The target is a PRC-barrel domain containing protein from Sphingomonadaceae: MAEPSRPGERLIASDRVEDTAVHNRDGEKLGHVERLLIDRASGQVEYAVLAFGGILGIGHRHFPLPWQALHYDRAQGAYVVDLTREQIEGAPSYEDEEPRYDLPYAQQLHAYYGLAYM

The starting binder is a 120-residue nanobody: QVQLQESGGGLVQAGGSLRLSCAASGSIFSIVLMGWYRQAPGKEREQVAGIFSDGSTNYADSVKGRFTISRDNDTVYLQMNSLKPEDTAVYYCAAFVRDRDRPYAVGAYWGQGTQVTVSS

Backbone model:
């Protein structure tokens, strides 16, 4: 079903973002958005957690992506990240124990993705 | 631990060239990304160029076509051509290293920075 029209272009329900595929620049599916991490004070989405899965030996990994690293592509119906599969596999990730999202972690995570962090 | 030794900065006229080098040493962990970052006074640190372990590269739009990153083992180079006054900044080398003891953790290590000054 089509997404909500004009008010919905500025707004999207979090459960619509969750389950949305994440592709690389070449259209290869890397995984999907598992959940969003929202700053309590500002209400802004800070991270999307990518579930990178489906490949033998790689399943159940979670990749925090700065929200700025994702761009929605209407033609693909997916978020796009400007990295190859191997570049994502080398990114900071976790299996069971989620990291603290403190200032040092945020700074190095953003730097990995080539993004500024204040 | 990883230690990064930068070299090659300096003063150069606009239109000139510089080549930066960054040698990584120390760590038993695998490097998954090395890159160059810069920070001008009053501005945020930004990525200039990065090179991943598979050899693929990323560049800031402002330097595409002028700068080239390359890697020889644990040493990374940044060839900076057609320099502009806007390229004036402290340039930092960074290495992102996979922690073998904690699955999928990645640590970032930074050089002390080298000044590049482009005069008009």
């Amino acid at each position: 079903m089509a997404e909500p029209s004009r008010p919905g272009e500025r707004l999207i329900a979090s459960d619509r973002v969750e389950d949305t595929a994440v592709h690389n620049r070449d259209g290869e599916k890397l995984g999907h958005v598992e959940r969003l991490l929202i700053d309590r004070a500002s209400g802004q989405v800070e991270y999307a957690v990518l579930a990178f899965g489906g490949i033998l030996g790689i399943g159940h990994r979670h990749f925090p992506l700065p929200w700025q690293a994702l761009h929605y592509d209407r033609a693909q119906g997916a978020y796009v990240v400007d990295l190859t599969r191997e570049q994502i596999e080398g990114a900071p990730s976790y299996e069971d124990e989620e990291p603290r999202y403190d200032l040092p972690y945020a700074q190095q995570l953003h730097a990995y993705y080539g993004l500024a962090y204040m | 631990q990883v230690q990064l030794q930068e070299s090659g900065g300096g003063l150069v006229q606009a239109g000139g060239s510089l080549r930066l080098s960054c040698a990584a040493s120390g760590s038993i962990f695998s490097i998954v990304l090395m890159g160059w970052y810069r920070q001008a006074p009053g501005k945020e640190r930004e990525q200039v160029a990065g090179i991943f372990s598979d050899g693929s590269t990323n560049y800031a739009d402002s330097v595409k076509g002028r700068f080239t990153i390359s890697r020889d083992n644990d040493t990374v180079y940044l060839q900076m051509n057609s320099l502009k006054p806007e390229d004036t900044a402290v340039y930092y080398c960074a290495a992102f290293v996979r922690d073998r003891d904690r699955p999928y953790a990645v640590g970032a290590y930074w050089g002390q920075g080298t000044q590049v000054t482009v005069s008009s």

The site includes two helical stretches of the target, around Gln87 to Gly90 and Gln108 to Ala116, and loops bearing Arg61, Ser93 and Glu95. The nanobody meets it with its framework and all three binding loops, CDR1, CDR2 and CDR3. Below, target residues are always called the target's, and all others are the binder's. Structures and binding outcomes alike are computational estimates, and none has been measured.

Problem: The starting design is the current lead, and its CDR1 Val32 rests against target Gly90. What does Val32 to Leu do?

Solution: It gives a poorer predicted binder. Leucine is also hydrophobic but reaches farther, which may disturb the fit against the glycine's backbone. The variant cannot be placed reliably, so this is only an inference.

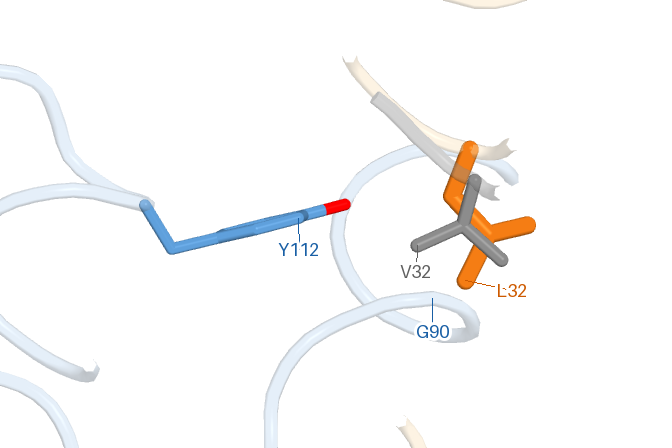
Val32 to Leu beside target Gly90 and Tyr112, with the old side chain gray, the new one orange and the target blue. Only one of the repeated predictions is pictured each time, with dashes for its possible hydrogen bonds; a bond that most other predictions lack is treated as absent in the text.

Problem: What follows from two CDR3 mutations together, Tyr104 to Phe and Val106 to Ser?

Solution: A large predicted loss, with no dependable model of the complex. Tyr104 lies against target Arg61, Ser93 and Glu95, hydrogen bonding to the last two, while Val106 touches target Pro92. Losing either the tyrosine hydroxyl or the valine's nonpolar surface could be responsible.

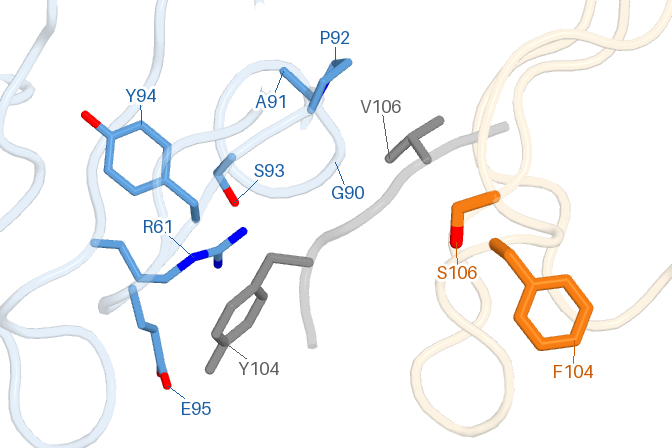
Tyr104 to Phe and Val106 to Ser, overlaid on the earlier pose near target Arg61, Pro92, Ser93 and Glu95.

Problem: Ala105 in CDR3 only grazes target Ser93. How does Ala105 to Thr fare?

Solution: It is predicted to bind more tightly and becomes the current lead. The threonine has no stable partner, so the benefit seems indirect. Phe52 gains contact with target Ala116, and Asn58 hydrogen bonds to that residue's backbone and meets target Met118. Meanwhile Tyr104 lets go of target Ser93, and Val106 of target Pro92.

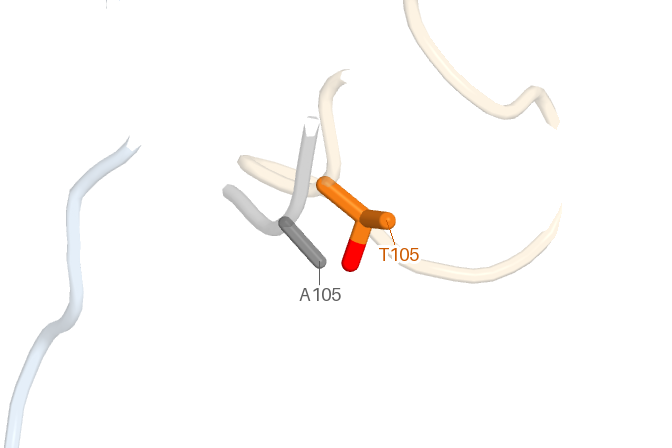
Ala105 to Thr, with no target residue near enough to draw.

Problem: Arg98 in CDR3 hydrogen bonds to the backbone of target Glu89. What about Arg98 to Leu?

Solution: It is computed to be strongly unfavorable, and the binder's placement becomes uncertain. A leucine side chain cannot donate a hydrogen bond, which plausibly accounts for the loss.

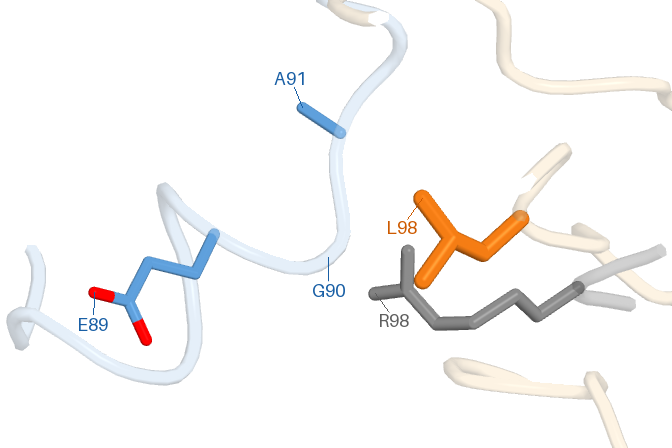
Arg98 to Leu, overlaid on the earlier pose near target Glu89, Gly90 and Ala91.

Problem: Isoleucine keeps valine's branching and adds one carbon. What does Val32 to Ile do?

Solution: It is predicted to bind much more weakly. Valine sits against target Gly90, whereas the variant has no trustworthy pose. In this design, the contact appears sensitive to added bulk.

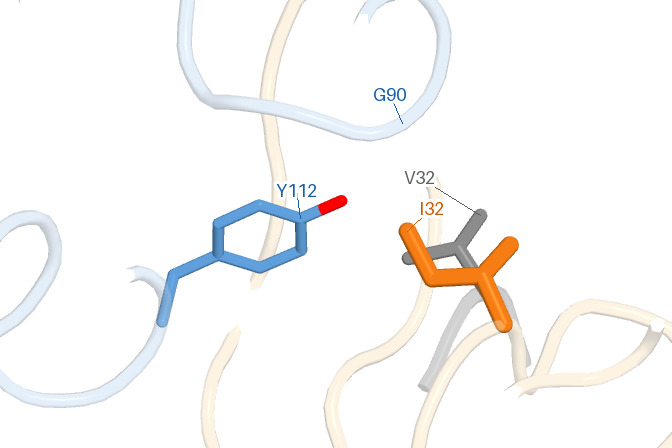
Val32 to Ile beside target Gly90 and Tyr112.

Problem: What happens when Asp54 to Glu in CDR2 accompanies Tyr104 to Asp in CDR3?

Solution: The pair is a predicted gain and is carried forward. Residue 54 stops packing against target Glu86 but stays near its negative charge. Asp104 gives up the ring's contacts with target Arg61 and Glu95 and puts a like charge near the latter. Ser56 also loses its hydrogen bond to target Gln87. None of this explains a gain, though new contacts of Leu33 with target Ala116 and Val106 with target Gly90 may compensate.

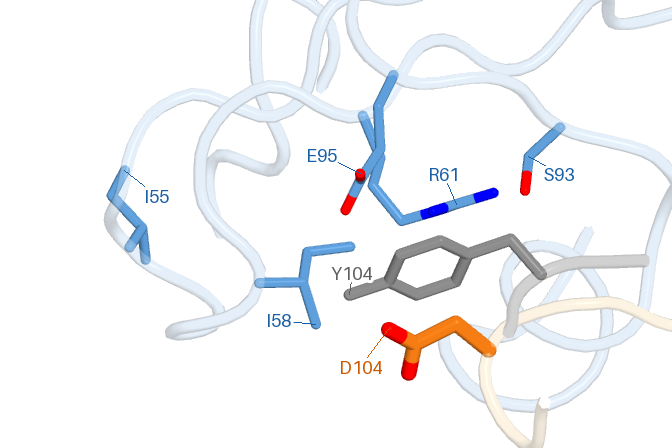
Tyr104 to Asp near target Arg61, Ser93 and Glu95.

Problem: With Glu54 and Asp104 in place, how does Val32 to Ile fare?

Solution: It is a much poorer predicted binder. Isoleucine still meets target Gly90, but Val106 loses that same partner and Ala108 parts from target Gln108. The extra carbon may unsettle this version of CDR3.

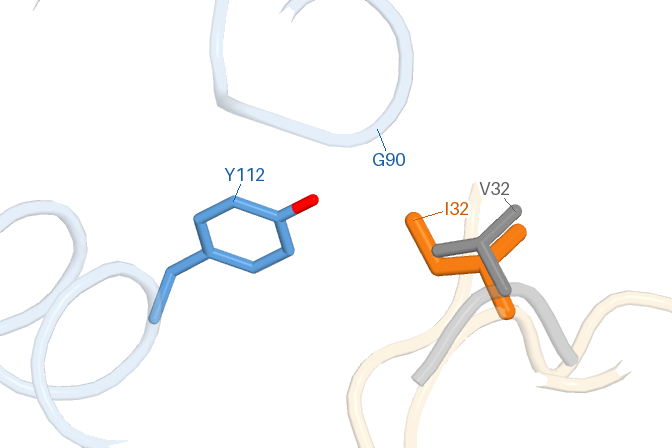
Val32 to Ile with target Gly90 and Tyr112.

Problem: Late in CDR3, what is the effect of Gly107 to Thr with Ala108 to Gly?

Solution: It is predicted to be deleterious. Residue 107 skims target Gln108 before and after, while residue 108 loses its packing there. The binder shifts, gaining contacts through Glu44, Phe52 and Ser56, but Leu33 and Tyr37 leave target Leu115, and Leu33 also leaves target Ala116. That hydrophobic packing may be worth more than its replacements.

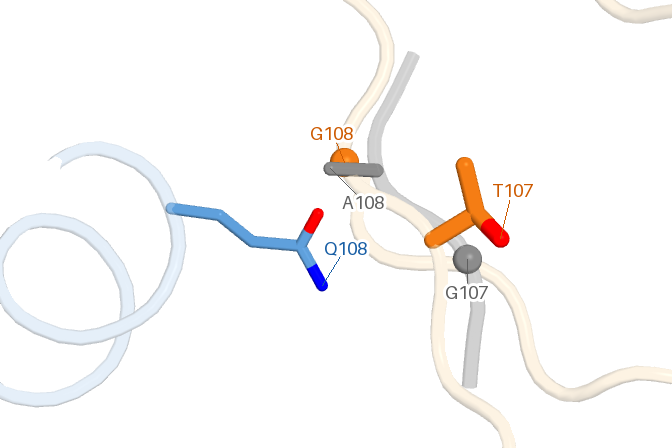
Gly107 to Thr and Ala108 to Gly beside target Gln108.

Problem: Val32 to Tyr puts an aromatic ring into CDR1. What results?

Solution: A large predicted loss, without a credible bound arrangement. The ring probably cannot fit where valine meets target Gly90.

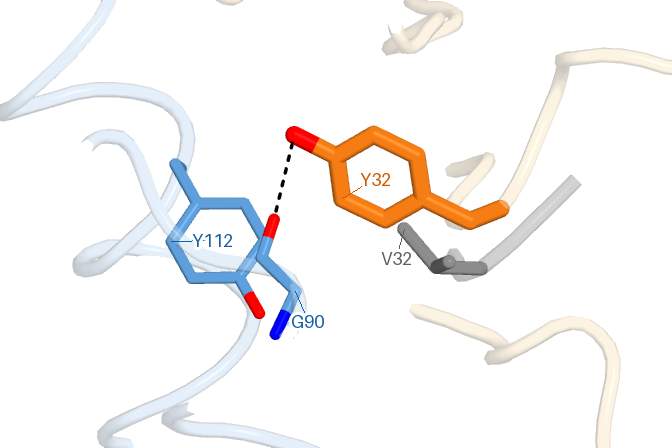
Val32 to Tyr near target Gly90 and Tyr112.

Problem: One trial combines Leu33 to Ala, Glu54 to Asp, Asp101 to Arg and Asp104 to Arg. How does it compare with the current lead?

Solution: It is predicted to bind far more weakly and cannot be positioned with confidence. Alanine removes most of a CDR1 side chain that nestles against target Tyr112, Leu115 and Ala116, a plausible cost. Glu54 and Asp104 lie near target acids and Asp101 has no lasting contact, but the effects of changing them cannot be separated.

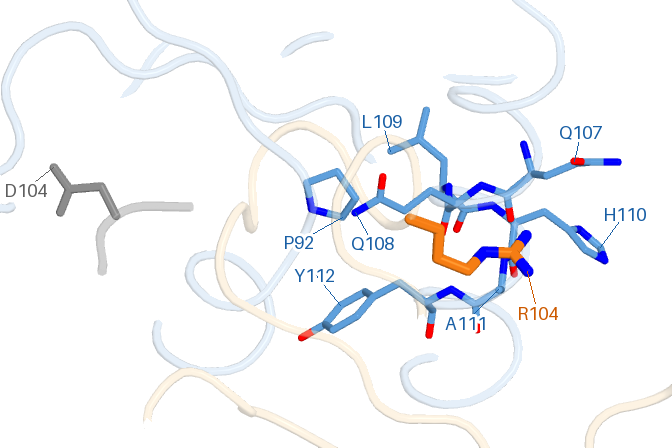
Asp104 to Arg, overlaid on the earlier pose, with target Pro92, Gln108 and Tyr112.

Problem: What does Ala108 to Gly do alone?

Solution: It is predicted to be neutral, and the current lead stays. Contact with target Gln108 fades when the methyl group goes, so that packing seems to matter little. The earlier paired loss therefore points to Thr107, alone or with Gly108.

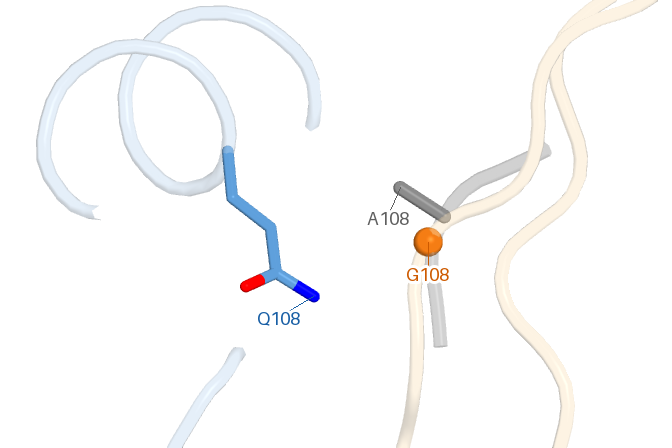
Ala108 to Gly beside target Gln108.

Problem: What if Val32 to Ile, Val106 to Thr, Gly107 to Thr and Ala108 to Gly come together?

Solution: The result is a better predicted binder, and all four enter the current lead. Ile32 keeps valine's contact with target Gly90, while Thr107 and Gly108 only brush target Gln108. Residue 106 trades packing against target Gly90 and a backbone hydrogen bond to target Gln108 for a hydrogen bond to that glycine's backbone.

Threonine resembles valine in shape but has a hydroxyl suited to exposed backbone. It is the only untried mutation here, and the others were computed to be unfavorable or neutral without it. It may help accommodate them, but the credit belongs to the combination.

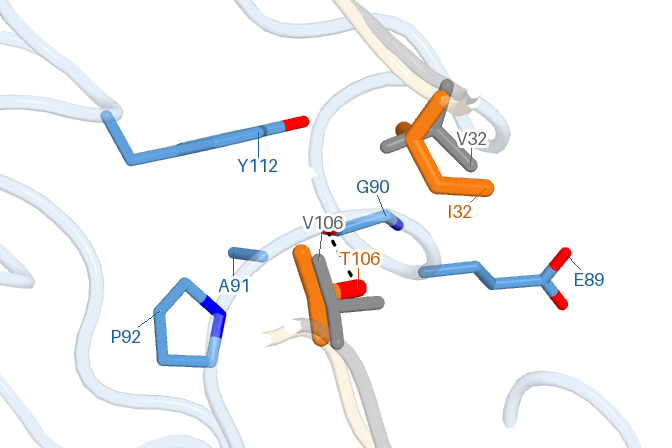
Val106 to Thr and Val32 to Ile near target Gly90, Pro92 and Tyr112.

Problem: How does CDR3 respond to Phe96 to Tyr, Asp104 to Tyr, Thr106 to Phe and Thr107 to His?

Solution: The set is computed to be highly unfavorable and leaves the pose unresolved. Every side chain grows. Residue 96 adds a hydroxyl where it meets target Ala111 and Tyr112, and residue 106 loses the hydroxyl available to target Gly90. No single cause can be picked out.

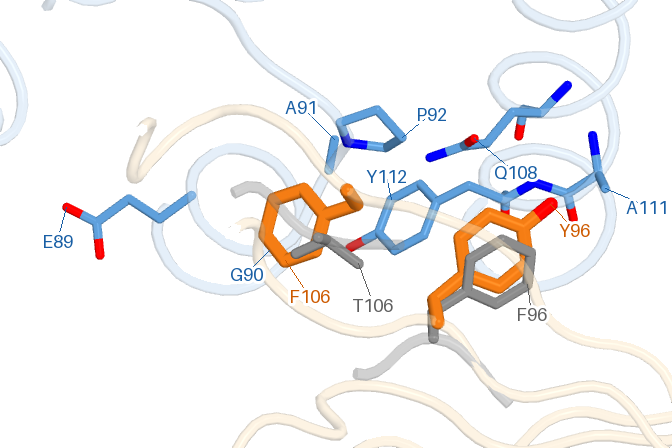
Phe96 to Tyr and Thr106 to Phe, overlaid on the earlier pose near target Gly90, Ala111 and Tyr112.

Problem: Leu33 to Ile moves a branch in a CDR1 side chain. Does it matter?

Solution: Yes, it is a predicted loss. Isoleucine retains target Tyr112, Leu115 and Ala116 as partners, and Phe52 and Phe96 add contacts. Glu54 moves near the like charge of target Glu86, a possible cost, but the contacts give no clear explanation.

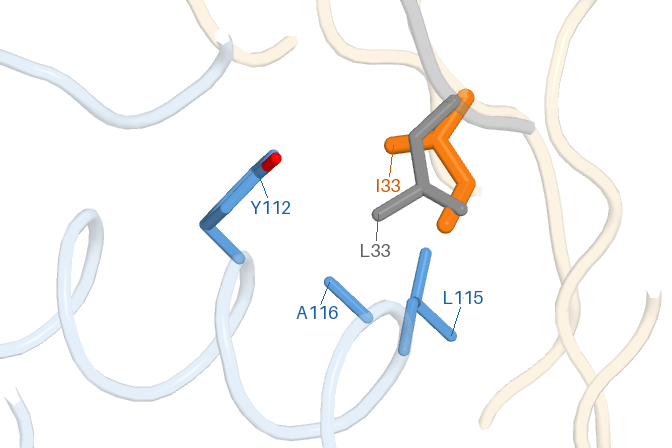
Leu33 to Ile among target Tyr112, Leu115 and Ala116.

Problem: Asp104 to Tyr restores the starting residue. What does it do alone?

Solution: It is predicted to be severely deleterious, with no reliable pose. In the current lead, the backbone of Asp104 hydrogen bonds to target Arg61. A small acidic residue may suit the loop's present arrangement beside that arginine, despite the nearby target Glu95.

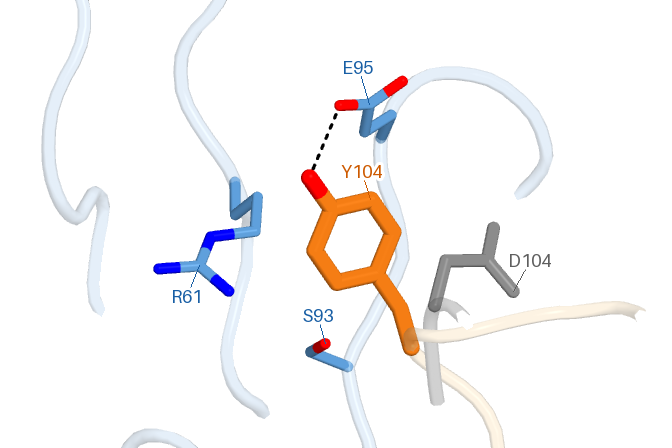
Asp104 to Tyr near target Arg61, Ser93 and Glu95.

Problem: What comes of two nonpolar CDR3 replacements, Arg98 to Met and Thr107 to Ile?

Solution: A much poorer predicted binder, of uncertain placement. Methionine is long but cannot reproduce arginine's hydrogen bond to the backbone of target Glu89. Thr107 scarcely reaches target Gln108, although its mutation could also contribute.

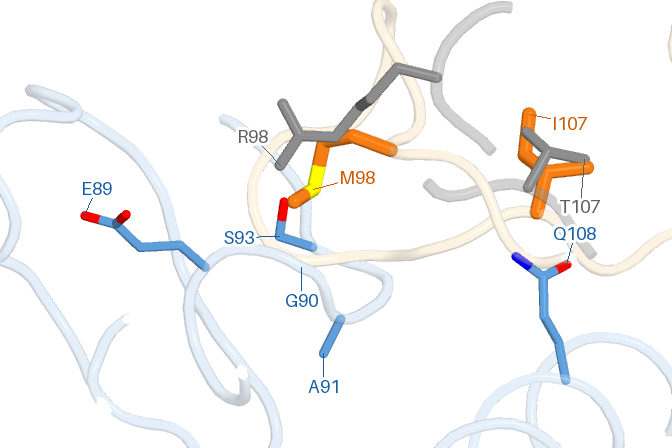
Arg98 to Met and Thr107 to Ile, overlaid on the earlier pose near target Glu89 and Gln108.

Problem: What about a short polar side chain, with Arg98 to Thr?

Solution: It is predicted to bind more weakly. The bond to target Glu89 disappears, presumably because threonine cannot reach, and Leu33 loses touch with target Ala116.

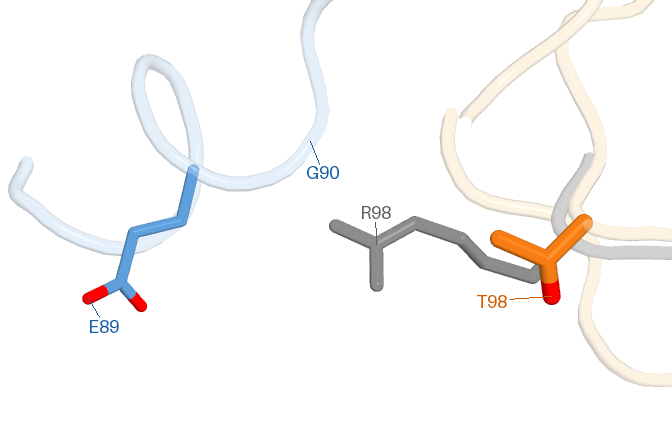
Arg98 to Thr near target Glu89 and Gly90.

The best design overall is the current lead: QVQLQESGGGLVQAGGSLRLSCAASGSIFSIILMGWYRQAPGKEREQVAGIFSEGSTNYADSVKGRFTISRDNDTVYLQMNSLKPEDTAVYYCAAFVRDRDRPDTTTGYWGQGTQVTVSS

It carries Val32 to Ile, Asp54 to Glu, Tyr104 to Asp, Ala105 to Thr, Val106 to Thr, Gly107 to Thr and Ala108 to Gly. It is a far better predicted binder than the start, though its interface is modelled with only moderate confidence.

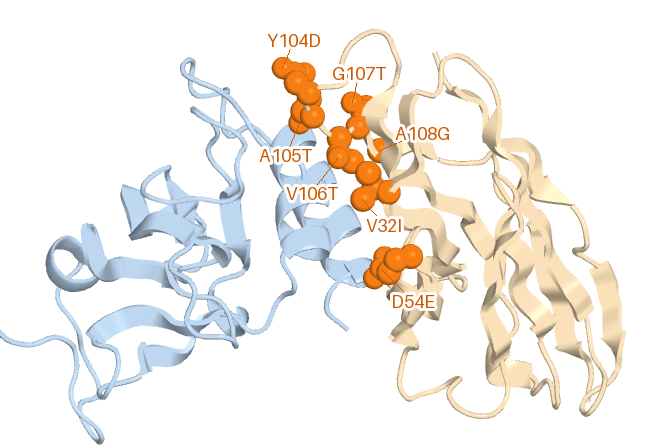
The final complex, with the target pale blue, the binder pale orange and the side chains that differ from the start as orange spheres.

Against this target, the predictions favor hydrophobic and aromatic cover for the target's Ala111 to Ala116 stretch, supplied by Leu33, Tyr37, Phe52, Phe96 and Trp110, with leucine preferred to isoleucine at 33. They also favor polar side chains that reach the target's backbone: Arg98 to target Glu89, Thr106 to target Gly90, Thr105 to target Ser93, and Asn58 to target Leu115 and Ala116. In the final loop, aspartate is preferred to tyrosine at 104, beside target Arg61.

The predictions argue against nonpolar or short replacements for Arg98, and against leucine or tyrosine at 32. That position suits a compact branched residue, with isoleucine favored only alongside Thr106, Thr107 and Gly108, so CDR1 and CDR3 are best judged together.